# Side-chain replacements in a nanobody against small nuclear ribonucleoprotein G

Our target was small nuclear ribonucleoprotein G.

Target sequence: MSKVSAPELKKYMDKLLVVNVQGGRKVSGYLRGYDIFLNLVLDDAREENQVDKTPCGTVVIRGNSVTSMELTASR

Starting nanobody: EVQLVESGGGLVKPGGSLRLSCAASGFTFSSNTMAWFRQAPGKEREFVSAIRDSGDTEYADSVKGRFTISRDNAKNSLYLQMNSLRAEDTAVYYCAATSFFLYGLRPPVFYQYWGQGTLVTVSS

This is the structural model for those sequences.
């Protein structure tokens, strides 16, 4: 299980990410902030299930729910 | 319980000055970014100014050179010095806080805590 550190999050600031969350869900969005618990603030977020990329607006993802994340050039 | 309480609003003539204060409690003030937003009747809440825990500041273009944001971490207080006030500055002014390290400070949705607001009226 990969955990994200604060130096890694700094590199991802203002970039489009795909965040994998517990339970196999994926959320994409632009990283706009994080806190000391590595909770994430994503903007223009979407849930990336194949049937429906439901827009979520601005979301906070709890740091302890993140299984992995990756940069993407596009959605 | 987090509380942000604004004061210092009132009626002032164009060209006048006011100093707003925001007293904070219930969180570690010195580690938060603090901001002022305002909302005029019938309009969306808009960014006025912010000051990071580092002391770095940001201002909306419409207020640059006229407004000065400052903070006093020993008093858990945020201030906004407003000079050369104009009719378009009339609004309810809100104090806001966030513990997030944010890329951009302007969107109100990124702020976790809000005061009730203080009314500033600029009129002849």
């Amino acid at each position: 299980m990969s955990k994200v550190s604060a130096p890694e999050l700094k590199k991802y600031m203002d970039k489009l990410l795909v965040v994998n969350v517990q339970g196999g869900r994926k959320v994409s969005g632009y990283l706009r902030g994080y806190d000391i618990f590595l909770n994430l603030v994503l903007d223009d977020a979407r849930e990336e299930n194949q049937v429906d990329k439901t827009p979520c607006g601005t979301v906070v993802i709890r740091g302890n729910s993140v299984t992995s994340m990756e940069l993407t050039a596009s959605r | 319980e987090v509380q942000l309480v604004e004061s210092g609003g009132g009626l002032v003539k164009p060209g006048g000055s006011l100093r707003l204060s925001c007293a904070a409690s219930g969180f570690t003030f010195s580690s938060n970014t603090m901001a002022w937003f305002r909302q005029a009747p019938g309009k969306e809440r808009e960014f006025v100014s912010a000051i990071r825990d580092s002391g770095d500041t940001e201002y909306a273009d419409s207020v640059k050179g006229r407004f000065t944001i400052s903070r006093d971490n020993a008093k858990n207080s945020l201030y906004l010095q407003m000079n050369s006030l104009r009719a378009e500055d009339t609004a309810v002014y809100y104090c806001a806080a966030t513990s997030f390290f944010l890329y951009g400070l302007r969107p109100p949705v990124f702020y976790q805590y809000w005061g009730q607001g203080t009314l500033v009226t600029v009129s002849s």

All the structures and binding effects you will meet here were computed, and none was measured in a laboratory.

## 1. Y103N

Against the starting nanobody, Y103N was predicted to bind more strongly. This position, counted sequentially along the chain, lay in the binder's CDR3 loop. Tyrosine had rested against the target's M13, D14 and R32, with a hydrogen bond to D14 and a backbone hydrogen bond to R32. Asparagine kept only the M13 packing and the D14 hydrogen bond, so the contacts did not explain the gain. This variant became the reference, our best design so far.

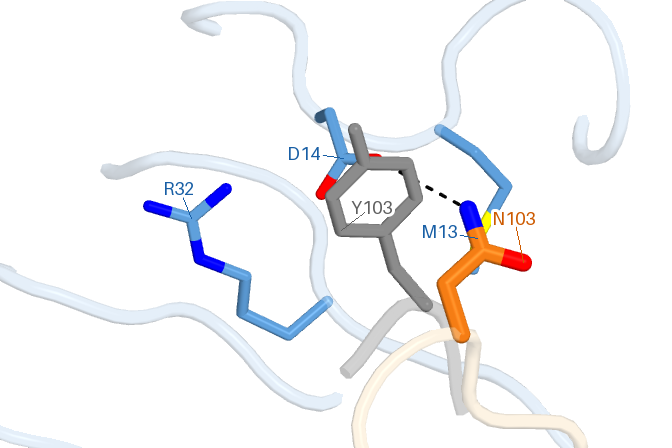
Y103N, with the old side chain in gray, the new one in orange and target residues M13, D14 and R32 in blue. These views use one predicted model apiece and draw its polar contacts as dashes; only those that persist from model to model count as bonds in the text.

## 2. F101L

Given F101L, also in CDR3, the binder was expected to bind worse. Phenylalanine had touched the target's M13 and Y34. Leucine still packed against Y34 and kept the backbone hydrogen bond to it, but lost M13, perhaps for lack of reach. F101 stayed.

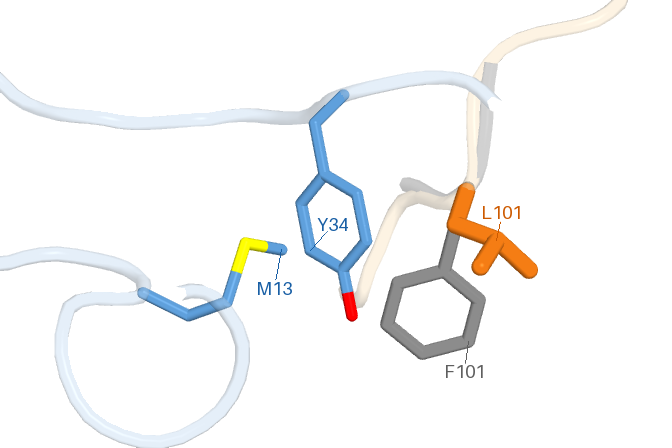
F101L beside target residues M13 and Y34.

## 3. V109K

Per the model, V109K probably boosted affinity. Here, further along CDR3, valine had leaned on the target's T58. Lysine instead formed a salt bridge with D43, on a target strand. Its long, positively charged side chain could pair with a carboxylate, which plausibly explained the gain. K109 joined N103 in the reference.

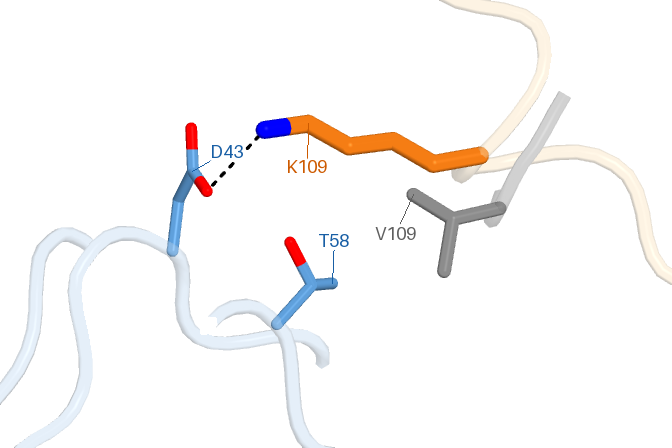
V109K with target residues D43 and T58.

## 4. N103D

N103D came out weaker than the reference in the prediction. Aspartate still met the target's M13, but consider its charge: where asparagine had hydrogen-bonded to the target's D14, one negative group now sat near another. Repulsion was the likely cost, and N103 was retained.

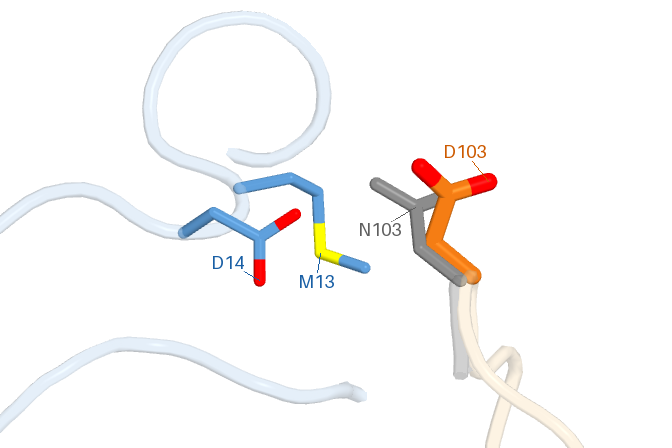
N103D near target residues M13 and D14.

## 5. F100R

With F100R, the nanobody was predicted to bind far worse. This CDR3 phenylalanine had nestled against Y34, D35, N39, V41 and V60 on the target's strands. The arginine variant could not be placed reliably, so we had no new contacts to read. A flexible, charged side chain presumably suited this partly hydrophobic patch poorly. The reference kept F100.

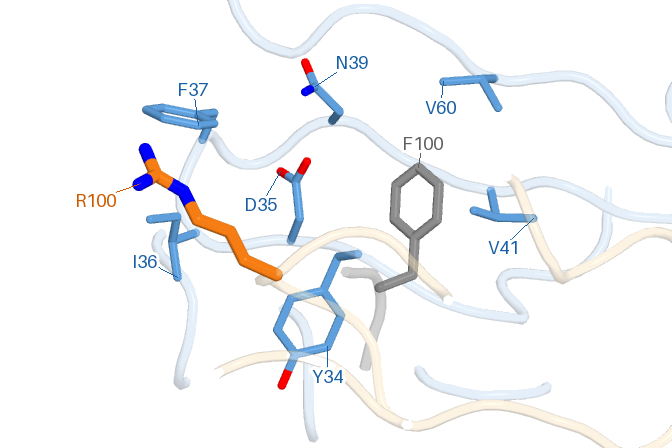
F100R laid onto the earlier design's pose, with target residues including Y34, D35, N39, V41 and V60.

## 6. F100Y

According to the model, F100Y probably left affinity about the same. Tyrosine held on to the target's Y34, D35 and V41, though it gave up N39 and V60. Its six-membered aromatic ring apparently preserved enough of the packing, while the hydroxyl brought no evident benefit. The reference did not change.

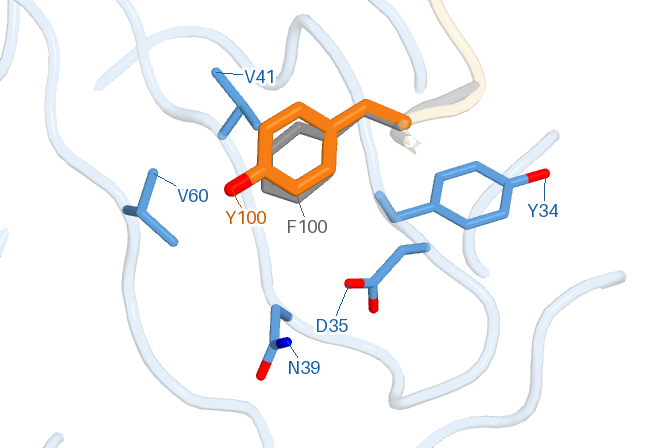
F100Y among target residues Y34, D35, N39, V41 and V60.

## 7. F100L

Next to the reference, F100L was far weaker in computed binding. Leucine reached only the target's Y34 and V41, losing D35, N39 and V60. Set that beside tyrosine, and hydrophobic character alone seemed insufficient: a broad, flat ring probably covered this surface better. F100 remained.

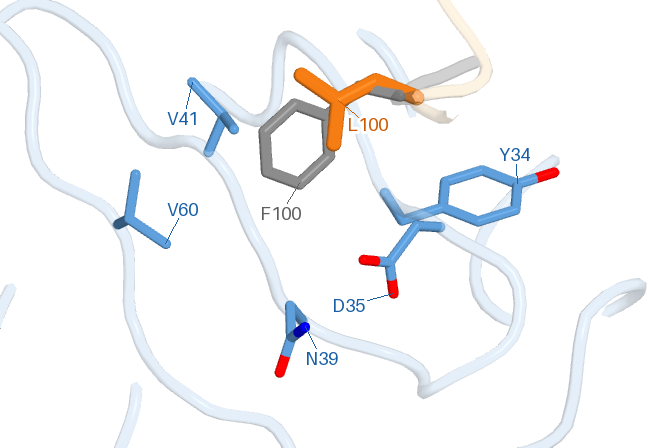
F100L with target residues Y34, D35, N39, V41 and V60.

## 8. F110S

Once given F110S, the binder was expected to hold the target far less well. In the reference, this CDR3 ring lay against the target's R32, V41, D43 and T58. With serine, no dependable binding arrangement emerged. Such a small, polar side chain probably could not supply the ring's packing surface, and it was not carried forward.

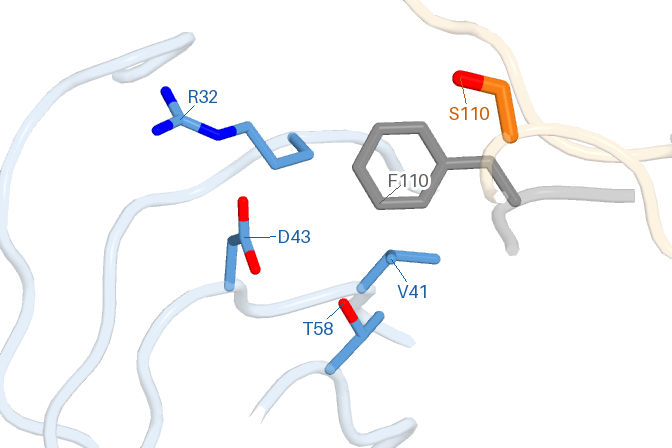
F110S beside target residues R32, V41, D43 and T58.

## 9. F110E

Per the model, F110E probably lowered affinity sharply. Glutamate made no lasting contact where phenylalanine had packed. Notice that the loss spread, too: the binder's K109 no longer formed its salt bridge with the target's D43. Removing the ring and adding negative charge near D43 may both have unsettled this part of the loop. F110 stayed.

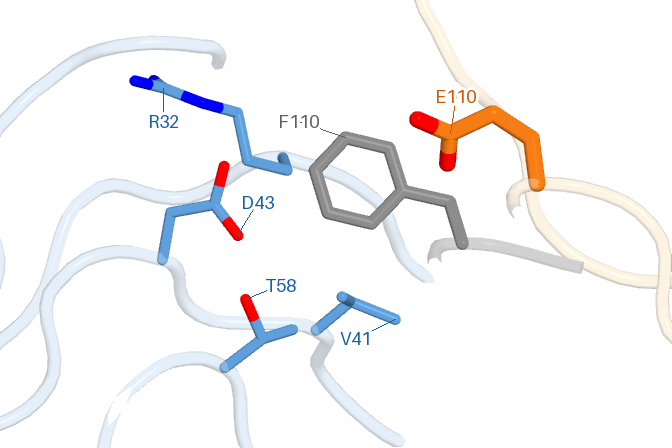
F110E with target residues R32, V41, D43 and T58.

## 10. F100M

Compared with the reference, F100M gave far weaker predicted binding. Phenylalanine's seat on the target's strands gave way to a complex too uncertain to interpret. Methionine offered hydrophobic bulk, but its flexible chain was presumably a poor substitute for a rigid ring. The replacement was dropped.

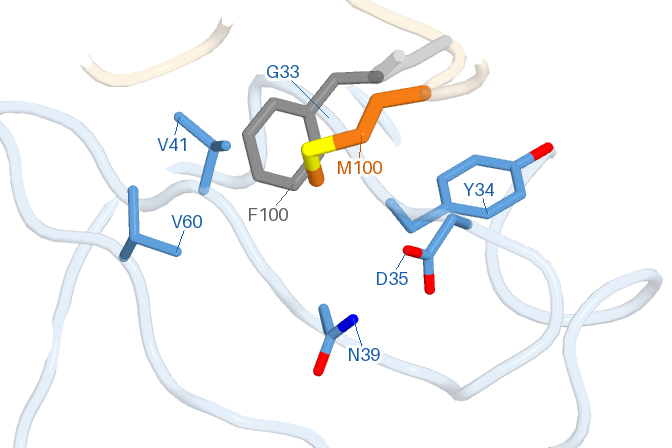
F100M among target residues G33, Y34, D35, N39, V41 and V60.

## 11. F101W

Carrying F101W, the nanobody was predicted to bind worse. Yet tryptophan, like phenylalanine, touched the target's M13 and Y34 and made the backbone hydrogen bond to Y34. The contacts therefore left the loss unexplained, although the larger ring may have fitted less comfortably. The reference retained F101.

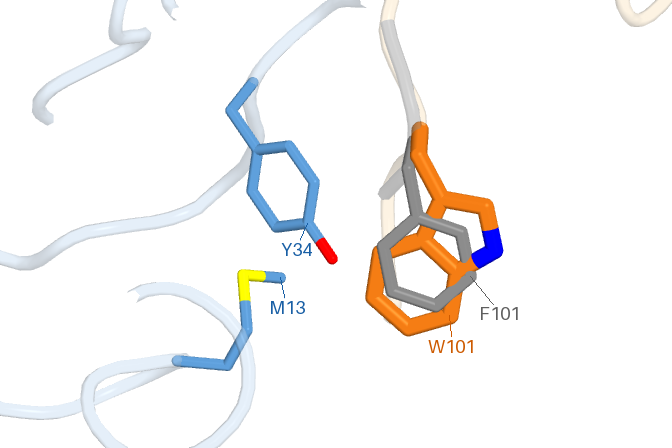
F101W next to target residues M13 and Y34.

## 12. N103Y

The model suggested that N103Y made little difference to affinity. Tyrosine kept the target's M13 contact and D14 hydrogen bond, and regained its packing against D14 and R32 and its backbone bond to R32. You will recall that asparagine had ranked higher earlier. The binder now carried K109, so context may have mattered, but the contacts did not settle the discrepancy. N103 stayed.

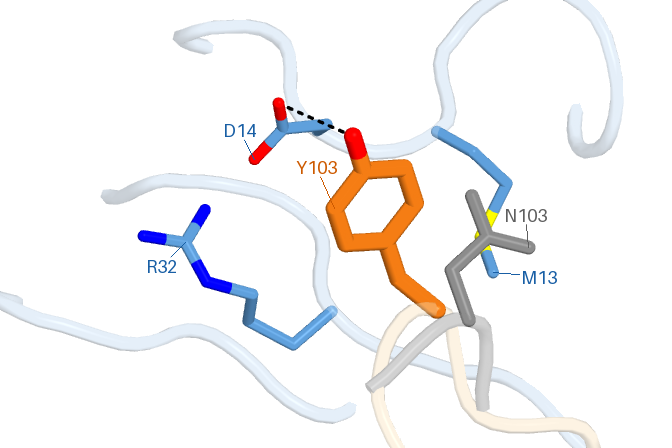
N103Y with target residues M13, D14 and R32.

## 13. F100H

Modelled binding for F100H was far weaker than for the reference. Where phenylalanine had spanned the patch around the target's Y34 and V41, histidine yielded no trustworthy placement. Aromaticity alone was apparently not enough, perhaps because this ring was smaller and more polar. The reference stood.

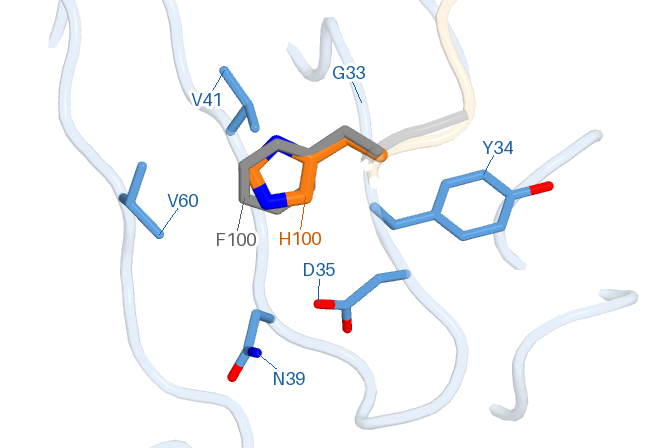
F100H near target residues G33, Y34, D35, N39, V41 and V60.

## 14. F100I

With F100I, the binder was expected to bind far worse. Its position on the target was uncertain, leaving nothing firm to compare with phenylalanine's contacts. As with leucine, a branched aliphatic side chain probably could not reproduce the ring's flat face. F100 was kept.

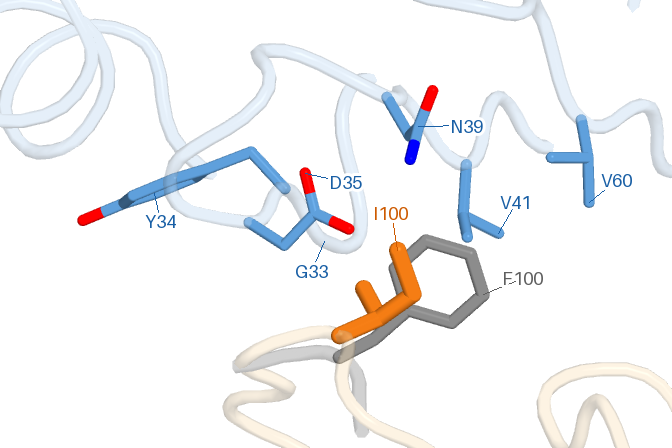
F100I beside target residues G33, Y34, D35, N39, V41 and V60.

## 15. G104N

Per the model, G104N probably raised affinity. Neither glycine nor asparagine at this CDR3 position touched the target consistently, so direct contacts offered no explanation. Replacing a flexible glycine might have steadied the loop, but that remained conjecture. N104 entered the reference alongside N103 and K109.

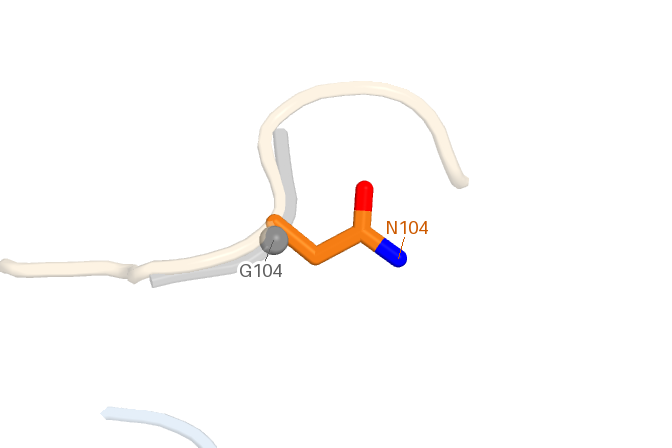
G104N, with no target residue close enough to be drawn.

## 16. K109Y

Against that updated reference, K109Y was predicted to be weaker. Lysine had by now added a hydrogen bond with the target's T58 to its salt bridge with D43. Tyrosine simply rested on T58, much as valine had, which again suggested that the charge pairing mattered. K109 stayed.

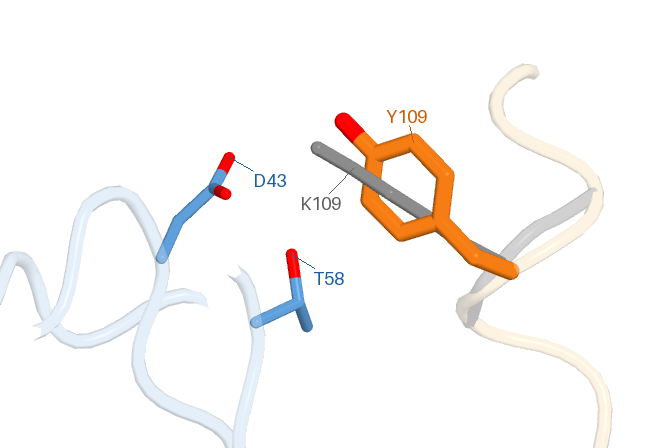
K109Y with target residues D43 and T58.

## What this target asked of a binder

The best design overall carried Y103N, G104N and V109K. It was predicted to bind far better than the starting nanobody, with moderate confidence in the modelled interface.

Final nanobody: EVQLVESGGGLVKPGGSLRLSCAASGFTFSSNTMAWFRQAPGKEREFVSAIRDSGDTEYADSVKGRFTISRDNAKNSLYLQMNSLRAEDTAVYYCAATSFFLNNLRPPKFYQYWGQGTLVTVSS

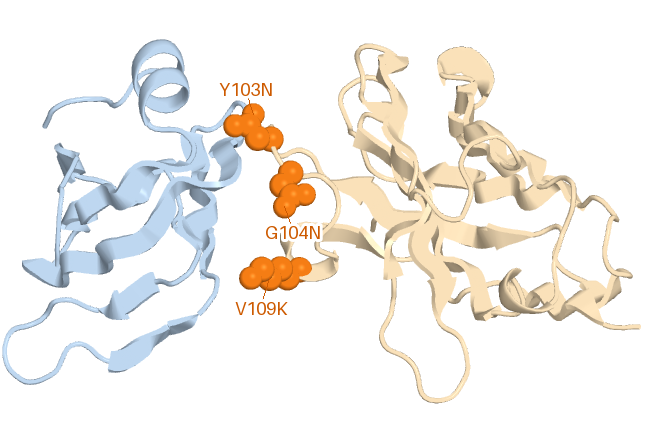
The whole final complex, with the target in pale blue, the binder in pale orange and the side chains from Y103N, G104N and V109K as orange spheres.

So what should you take away? The binder's CDR3 carried the interface through F100, F101, N103, K109 and F110. At 100, the predictions favored a six-membered aromatic ring on the target's strands, with phenylalanine and tyrosine about equal. They preferred phenylalanine at 101, against the target's M13 and Y34, and at 110, against R32, V41, D43 and T58, although only serine and glutamate were compared there.

Around those rings, the predictions favored partners for the target's acidic residues: a positive lysine at 109 for D43, and a neutral hydrogen-bonding side chain at 103 for D14, where asparagine matched or bettered tyrosine. They also preferred asparagine to glycine at 104, for no clear structural reason.

What they disfavored most was an aliphatic side chain, arginine or histidine at 100, and serine or glutamate at 110. Less severely, they argued against leucine or tryptophan at 101, a negative charge at 103, and giving up the salt bridge at 109.